Target, a putative quinol monooxygenase from Robiginitalea: MKQLDATARFRIKPGQMEPFKKIAAQMIAAVQEKELGAGCLRYDWFYNEELSECLVREIYRDSAAVLQHMENVGPMLGQLLTISELSLQACGTPSEELKKASEGMAITYYHFEAGA
Starting binder, a nanobody: DVQLVESGGGLVQPGGSLRLSCAASGRGVRIFSSGWFRQAPGKEREFVVAINFLGQIKDAVSLEGRFTISRDNAKNTVYLQINSLRPEDTAVYYCASSVRLNIDRLDIEGSYDYWGQGTLVTVSS

Predicted structure:
């Protein structure tokens, strides 16, 4: 399965929700401009204010699109990581290039078994 | 397969400035972190400065901020700006690159997957 379905979970530091959302808006704009409708098939941001958490639901056409996304948003992601902690879950089969690039990151890959 | 080619070396006067370039070419392998190392005659190669894909920079404290790294992703090129050059800065300068997103130690050679051939900087004494 070349398509990658990812969920990013951010745990946001106290008092940092509004700064977080401001940076998130910049990332969304960049994806809209450069990736949506091409390599990126979904890029939706969901918040739970009580838990100070954000989930980003992402779908990429393939592993190359994931790597392009990381290149495009890298510095903005760096800003988010100063005020939050990130973990990633990805469903699908990463390419060898993506596996190598993601070594040591807080990312867990799940392979497809069955579906409806 | 990535090839890194440094350029911009040469002979400079003390107190001068120099800008080195490192161009990456090859098939679609993406570079996420880049660093500069140098090797003076008769010495071991040492870390100068690096930048990761998040835009975070680490530099060698002993170089007192005289070395600045920048990156142009559209050109697949990394730059090293060297200011206030001193005779002890005479060295072969090497560009290094990593395809890994998670770089814990930007200042060690083992973090990098590709290396250039180097470019010589000579500062007159």
């Amino acid at each position: 399965m070349k398509q990658l379905d990812a969920t990013a979970r951010f745990r946001i530091k106290p008092g940092q929700m509004e700064p977080f959302k401001k940076i998130a808006a910049q990332m969304i704009a960049a994806v809209q401009e450069k990736e949506l409708g091409a390599g990126c098939l979904r890029y939706d941001w969901f918040y739970n204010e009580e838990l100070s958490e954000c989930l980003v639901r992402e779908i990429y056409r393939d592993s190359a699109a994931v790597l392009q996304h990381m290149e495009n948003v890298g510095p903005m992601l760096g800003q988010l990581l100063t005020i939050s902690e990130l973990s990633l879950q990805a469903c699908g089969t990463p390419s060898e290039e993506l596996k190598k690039a993601s070594e040591g990151m807080a990312i867990t890959y799940y392979h497809f078994e069955a579906g409806a | 397969d990535v090839q890194l080619v440094e350029s911009g070396g040469g002979l400079v006067q003390p107190g001068g400035s120099l800008r080195l370039s490192c161009a990456a070419s090859g098939r679609g392998v993406r570079i996420f972190s880049s660093g500069w190392f140098r090797q003076a005659p008769g010495k071991e190669r040492e870390f100068v400065v690096a930048i990761n894909f998040l835009g975070q920079i680490k530099d060698a404290v002993s170089l007192e901020g005289r070395f600045t790294i920048s990156r142009d992703n559209a050109k697949n090129t990394v730059y090293l700006q060297i200011n206030s050059l001193r005779p002890e800065d005479t060295a072969v300068y090497y560009c290094a690159s990593s395809v890994r997103l998670n770089i814990d130690r930007l200042d060690i050679e083992g973090s990098y997957d590709y290396w250039g051939q180097g470019t010589l900087v000579t500062v007159s004494s």

Every structure and every verdict on binding below is computed; nothing here has been measured. Residues are numbered sequentially along each chain shown.

The site on the target is mostly helical. L67, M70, L77 and L81 offer greasy side chains, with G74 and G78 between them. Charged residues lie around them: E71, E97, K100 and E103. A loop with M105 and I107 completes the site.

The starting nanobody meets it with three loops. In CDR1, R30 forms a salt bridge with target E71, and F32 lies against L67, M70 and E71. In CDR2, F53 and L54 cover the stretch from M70 to L81. In CDR3, L101 sits among M70, A101 and M105, N102 reaches G104, and D113 pairs with target K100. This design is the first baseline; a variant replaces it only if it is predicted to bind better.

### Variant 1: L54P

If you try L54P in the binder, what outcome for predicted binding do you anticipate? In the baseline, L54 in CDR2 touches target G74, L77, G78 and L81.

Prediction: A decline. The variant is expected to bind less well, and the baseline stays. P54 keeps only G78. Proline is smaller than leucine and probably covers too little of the greasy surface.

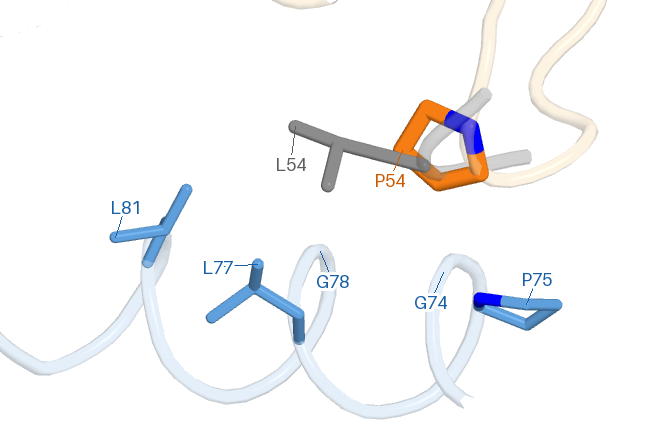
Close-up of L54P, with the old side chain in gray, the new one in orange and target residues G74, P75, L77, G78 and L81 in blue. In every panel, a dashed line is a polar contact in that particular model; the text counts only contacts that most of the models share.

### Variant 2: G28P/R30L/F53Q

Could G28P/R30L/F53Q weaken the predicted interaction with the target? G28 only grazes E97. R30 contacts L67 and Q68, hydrogen-bonds to Q68, forms a salt bridge with E71 and makes a backbone hydrogen bond to E97. F53 rests on M70, G74 and L77.

Prediction: Yes, it likely weakens it by a wide margin, so the baseline stays. The model finds no trustworthy bound arrangement, so there are no new contacts to read. Leucine cannot replace arginine's charge opposite E71, which may contribute, but the three changes cannot be separated.

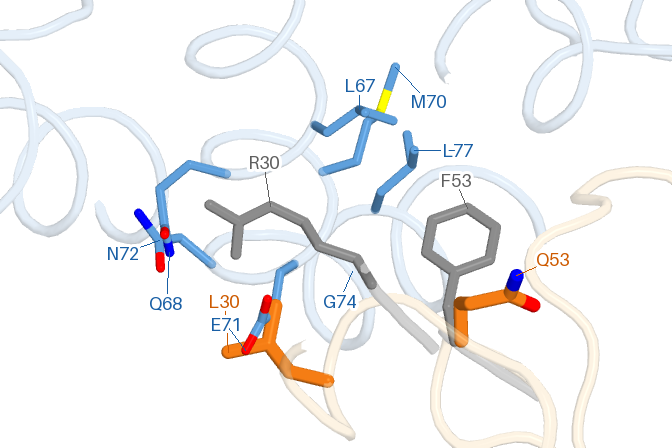
R30L and F53Q laid onto the earlier design's pose, near target residues L67, Q68, M70, E71, N72, G74 and L77.

### Variant 3: R30K/F32V/L54Y

Does R30K/F32V/L54Y leave the target bound more firmly, by prediction, than the baseline does? R30 has the contacts just described, F32 touches L67, M70 and E71, and L54 spans G74 to L81.

Prediction: No, far less firmly, and the baseline is kept. K30 retains the salt bridge with E71 but loses L67, Q68 and the backbone bond to E97. V32 has no lasting contact with the target. Y54 keeps L77, G78 and L81, while F53 loses L77. Binder R100 gains E103, which evidently does not compensate. Valine is probably too small to do the work of F32, though its share of the loss is unknown.

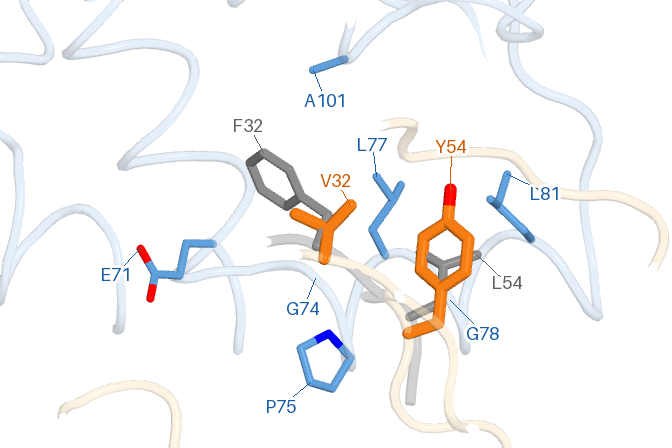
Close-up of F32V and L54Y, with target residues E71, G74, P75, L77, G78, L81 and A101.

### Variant 4: N102Y

Is the N102Y variant worse at binding the target, by prediction, than the baseline? N102 in CDR3 hydrogen-bonds through its side chain to the backbone of G104, and also touches M105.

Prediction: No, it is better. N102Y is carried forward, and the baseline now has Y102. Y102 still lies against G104 but gives up the hydrogen bond and M105. Elsewhere, binder N73 gains contact with E71. These contacts do not clearly explain the gain.

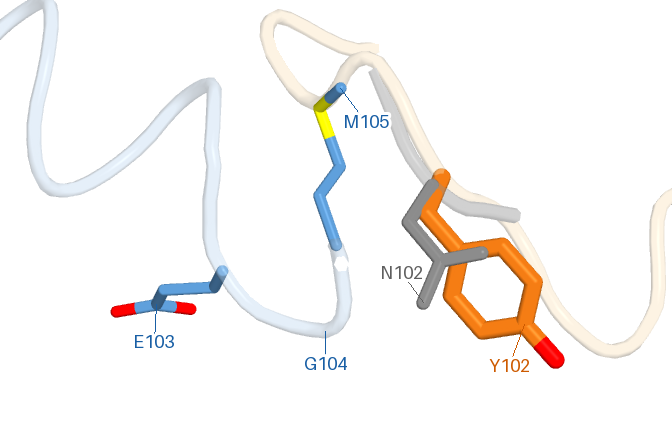
Close-up of N102Y beside target residues E103, G104 and M105.

### Variant 5: G28N/F53Y/D113Y

Does the G28N/F53Y/D113Y variant represent an improvement in predicted binding? G28 barely reaches E97, F53 covers M70, G74 and L77, and D113 in CDR3 forms a salt bridge with target K100.

Prediction: No, a large regression, and the baseline is unchanged. No dependable pose emerges, so the new side chains cannot be placed. Tyrosine has no negative charge to pair with target K100, a plausible part of the loss, but nothing here isolates it.

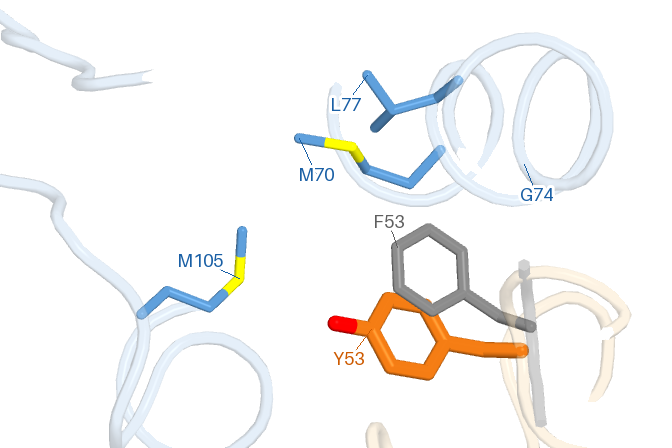
F53Y laid onto the earlier design's pose, near target residues M70, G74, L77 and M105.

### Variant 6: V29G/L101P/Y102W

If you try V29G/L101P/Y102W, what outcome for predicted binding do you anticipate? V29 in CDR1 only brushes E97. L101 touches M70, A101 and M105 and pairs backbone to backbone with target A101. Y102 lies on G104.

Prediction: A steep decline, leaving the baseline as it is. The modelled complex is too uncertain to give new contacts. Proline restricts the backbone and may disturb the pairing with A101, but the other two changes could also matter.

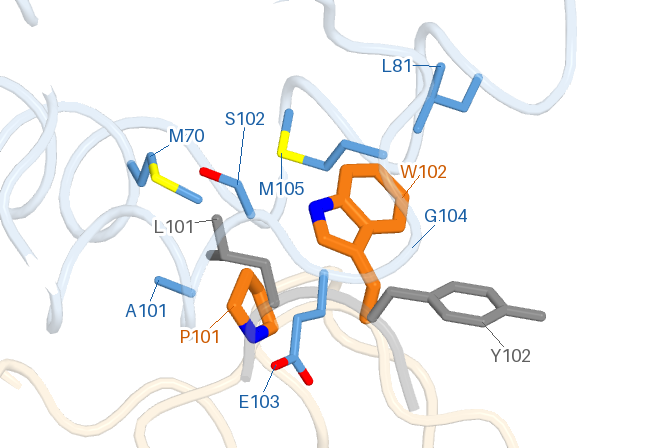
Close-up of L101P and Y102W, with target residues M70, L81, A101, S102, E103, G104 and M105.

### Variant 7: R30I/L54S/D113W

Could R30I/L54S/D113W weaken the predicted interaction with the target? R30 holds E71 by a salt bridge and contacts L67, Q68 and E97. L54 now touches L77, G78 and L81, and D113 pairs with target K100.

Prediction: Yes, it likely weakens it severely, and the baseline stands. Again there is no reliable pose. The variant removes both binder charges that form salt bridges with the target, which may be costly, although L54S changes at the same time.

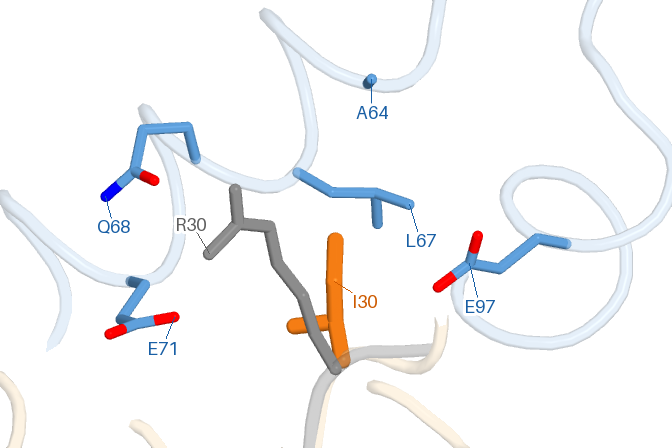
R30I laid onto the earlier design's pose, near target residues A64, L67, Q68, E71 and E97.

### Variant 8: F53W/R100K/L101F

Does F53W/R100K/L101F leave the target bound more firmly, by prediction, than the baseline does? F53 touches M70, G74 and L77. Binder R100 barely meets target K100, A101 and E103. L101 touches M70, A101 and M105 and pairs with A101 through the backbone.

Prediction: Yes, more firmly. All three changes are carried into the baseline. W53 keeps its old contacts and adds M105. F101 keeps the backbone pairing and now also reaches L67, L98, S102 and I107. Binder K100 contacts A101 and E103 but sits close to the like-charged target K100. L54 loses L81, and N73 loses E71. The larger aromatic side chains probably cover more greasy surface, but the gain belongs to the set.

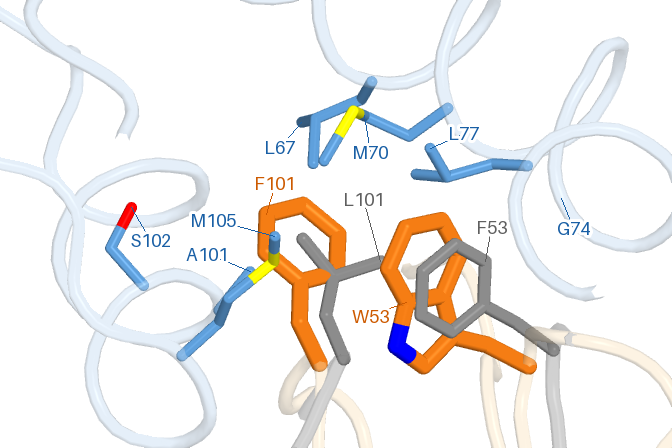
Close-up of F53W and L101F, with target residues L67, M70, G74, L77, A101, S102 and M105.

### Variant 9: F32I/L54S/F101H

Is the F32I/L54S/F101H variant worse at binding the target, by prediction, than the baseline? F32 touches L67, M70 and E71. L54 covers G74, L77 and G78. F101 has the broad contacts just described, from L67 to I107.

Prediction: Yes, it is much worse, and the baseline holds. The model offers no convincing placement. Each replacement is smaller or more polar than the residue it displaces, which suits a greasy surface poorly, but the damage cannot be divided among them.

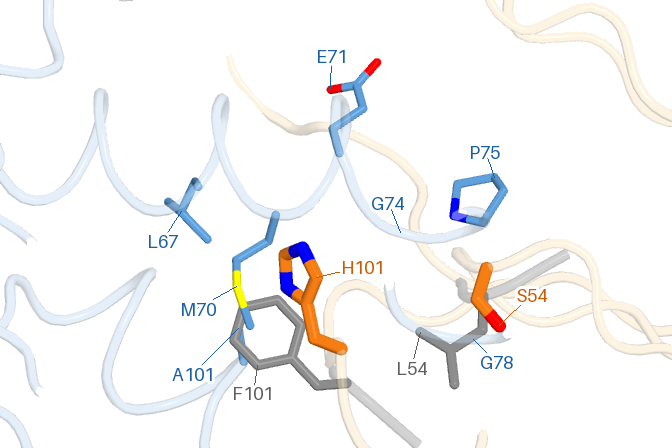
L54S and F101H laid onto the earlier design's pose, near target residues L67, M70, E71, G74, P75, G78 and A101.

### Variant 10: V29S/G55D/Y102L

Does the V29S/G55D/Y102L variant represent an improvement in predicted binding? V29 only grazes E97, G55 in CDR2 has no lasting contact, and Y102 lies on G104.

Prediction: Yes, an improvement. The baseline now takes S29, D55 and L102. S29 settles against E97 and D55 against P75, while L102 hardly touches G104. Binder I103 gains M105, and binder K100 loses its packing on target K100. The small new contacts may help, but they do not show which change matters.

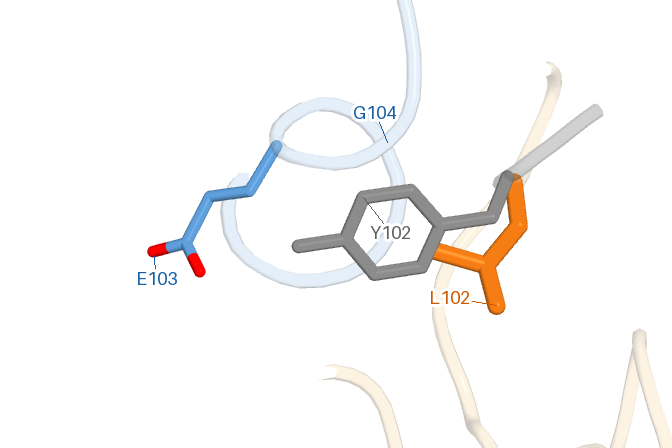
Close-up of Y102L beside target residues E103 and G104.

### Variant 11: R30Q/F32L/F101I

If you try R30Q/F32L/F101I, what outcome for predicted binding do you anticipate? R30 forms the salt bridge with E71 and contacts L67, Q68 and E97. F32 covers L67, M70 and E71. F101 reaches from L67 to I107 and pairs with A101 through the backbone.

Prediction: A sharp decline, so the baseline does not move. No pose can be trusted. Glutamine is polar but uncharged, so it cannot keep the salt bridge; two aromatic rings are also lost, and the effects remain tangled.

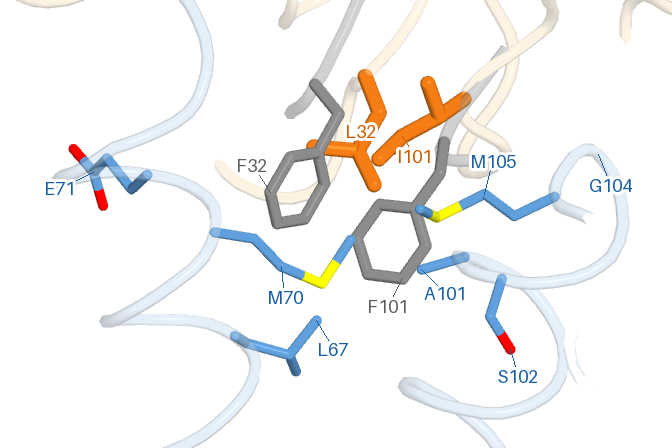
Close-up of F32L and F101I, with target residues L67, M70, E71, A101, S102, G104 and M105.

### Variant 12: L54D/L102N/R105Y

Could L54D/L102N/R105Y weaken the predicted interaction with the target? L54 touches G74, L77 and G78, L102 barely meets G104, and R105 has no lasting contact with the target.

Prediction: Yes, it likely weakens it greatly, and the baseline remains. D54 keeps only G78, N102 just grazes E103, and Y105 still touches nothing steadily. W53 gains G78 and L81 but loses M105; S29 loses E97 and F101 loses I107. A charged aspartate probably fits poorly beside L77, though the changes come together.

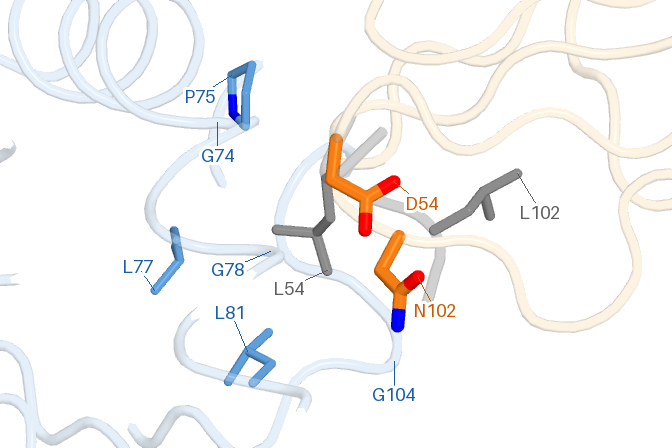
Close-up of L54D and L102N, with target residues G74, P75, L77, G78, L81 and G104.

### Variant 13: F32R

Does F32R leave the target bound more firmly, by prediction, than the baseline does? This single change replaces the ring that touches L67, M70 and E71.

Prediction: No, less firmly, and F32 stays. R32 forms salt bridges with both E71 and E97. However, its contacts with L67 and M70 disappear, S29 loses E97, and R30 loses L67 and its hydrogen bond to Q68. The new charge pairs apparently do not repay the lost greasy contact.

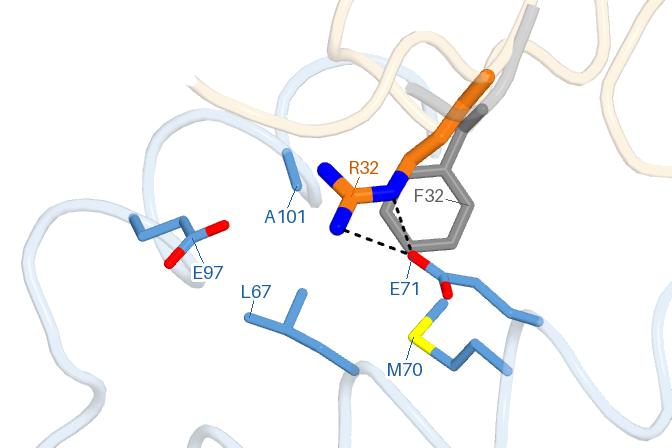
Close-up of F32R, with target residues L67, M70, E71, E97 and A101.

### Variant 14: F32I

Is the F32I variant worse at binding the target, by prediction, than the baseline? The same F32 contacts with L67, M70 and E71 are at stake, this time with a greasy replacement.

Prediction: Yes, it is far worse, and F32 is retained. I32 barely reaches E71. As with F32R, S29 loses E97, and R30 loses L67 and the bond to Q68. Isoleucine is greasy but smaller and has no ring, so greasiness alone seems insufficient.

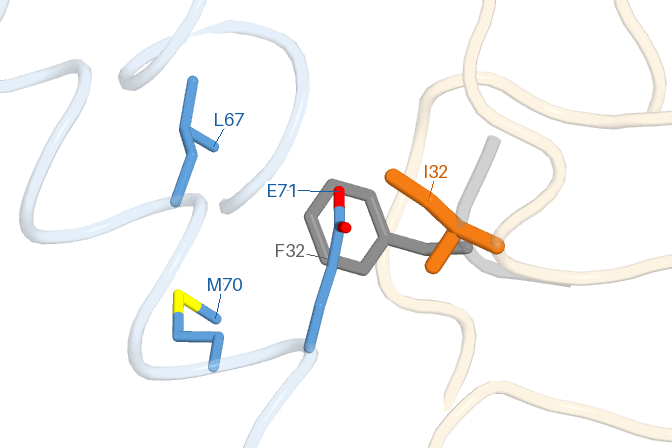
Close-up of F32I, with target residues L67, M70 and E71.

### Variant 15: F32H/L54E/D55F

Does the F32H/L54E/D55F variant represent an improvement in predicted binding? F32 covers L67, M70 and E71, L54 covers G74, L77 and G78, and D55 rests on P75.

Prediction: No, a large regression, and the baseline stays. The model cannot settle the complex. Histidine keeps a ring, but a smaller and more polar one, and glutamate puts charge where leucine met a greasy surface. Either could hurt, as could D55F.

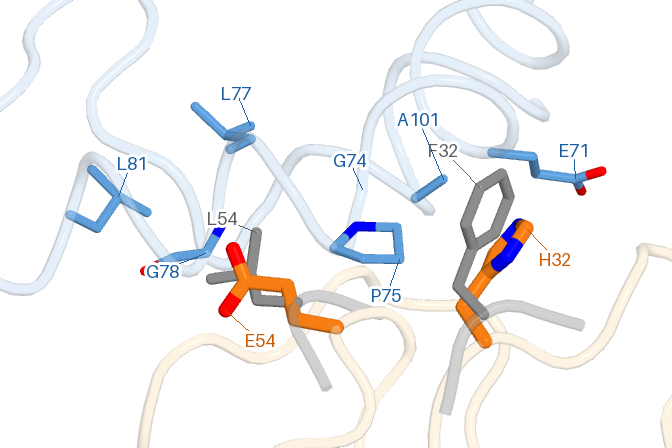
Close-up of F32H and L54E, with target residues E71, G74, P75, L77, G78, L81 and A101.

### The final design

The overall best is the baseline after V29S/G55D/Y102L. Relative to the start, it carries V29S, F53W, G55D, R100K, L101F and N102L, and it is predicted to bind far better.

Final binder: DVQLVESGGGLVQPGGSLRLSCAASGRGSRIFSSGWFRQAPGKEREFVVAINWLDQIKDAVSLEGRFTISRDNAKNTVYLQINSLRPEDTAVYYCASSVKFLIDRLDIEGSYDYWGQGTLVTVSS

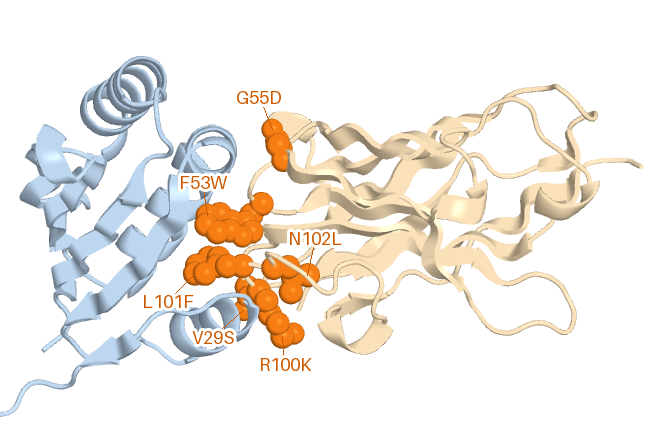
The whole final complex, with the target in pale blue, the binder in pale orange and the side chains that differ from the start as orange spheres.

### What this target wants from a binder

The predictions favor a large, greasy, aromatic core ringed by a few well-placed charges.

Position 32 gives the clearest lesson. Phenylalanine is favored against L67, M70 and E71: arginine and isoleucine each lose ground when tried alone, and valine, leucine and histidine appear only in losing sets. At 53 and 101, tryptophan and phenylalanine arrive together in a winning set and make broad contacts. Every other replacement tried at those positions falls in a losing set, though never alone.

Position 54 favors leucine against G74, L77 and G78. Proline alone is worse, and tyrosine, serine, aspartate and glutamate all sit in losing combinations. Small, polar or charged side chains look risky here.

For charge, the predictions favor keeping R30 opposite E71 and D113 opposite target K100. Every variant that changes either one does much worse, but always alongside other changes, so their individual value is likely rather than shown.

The edges are less certain. Serine at 29 and aspartate at 55 belong to a winning set, but their separate effects are unknown. Position 102 tolerates change: tyrosine alone improves on asparagine, and leucine follows in a winning set, yet the contacts do not say why.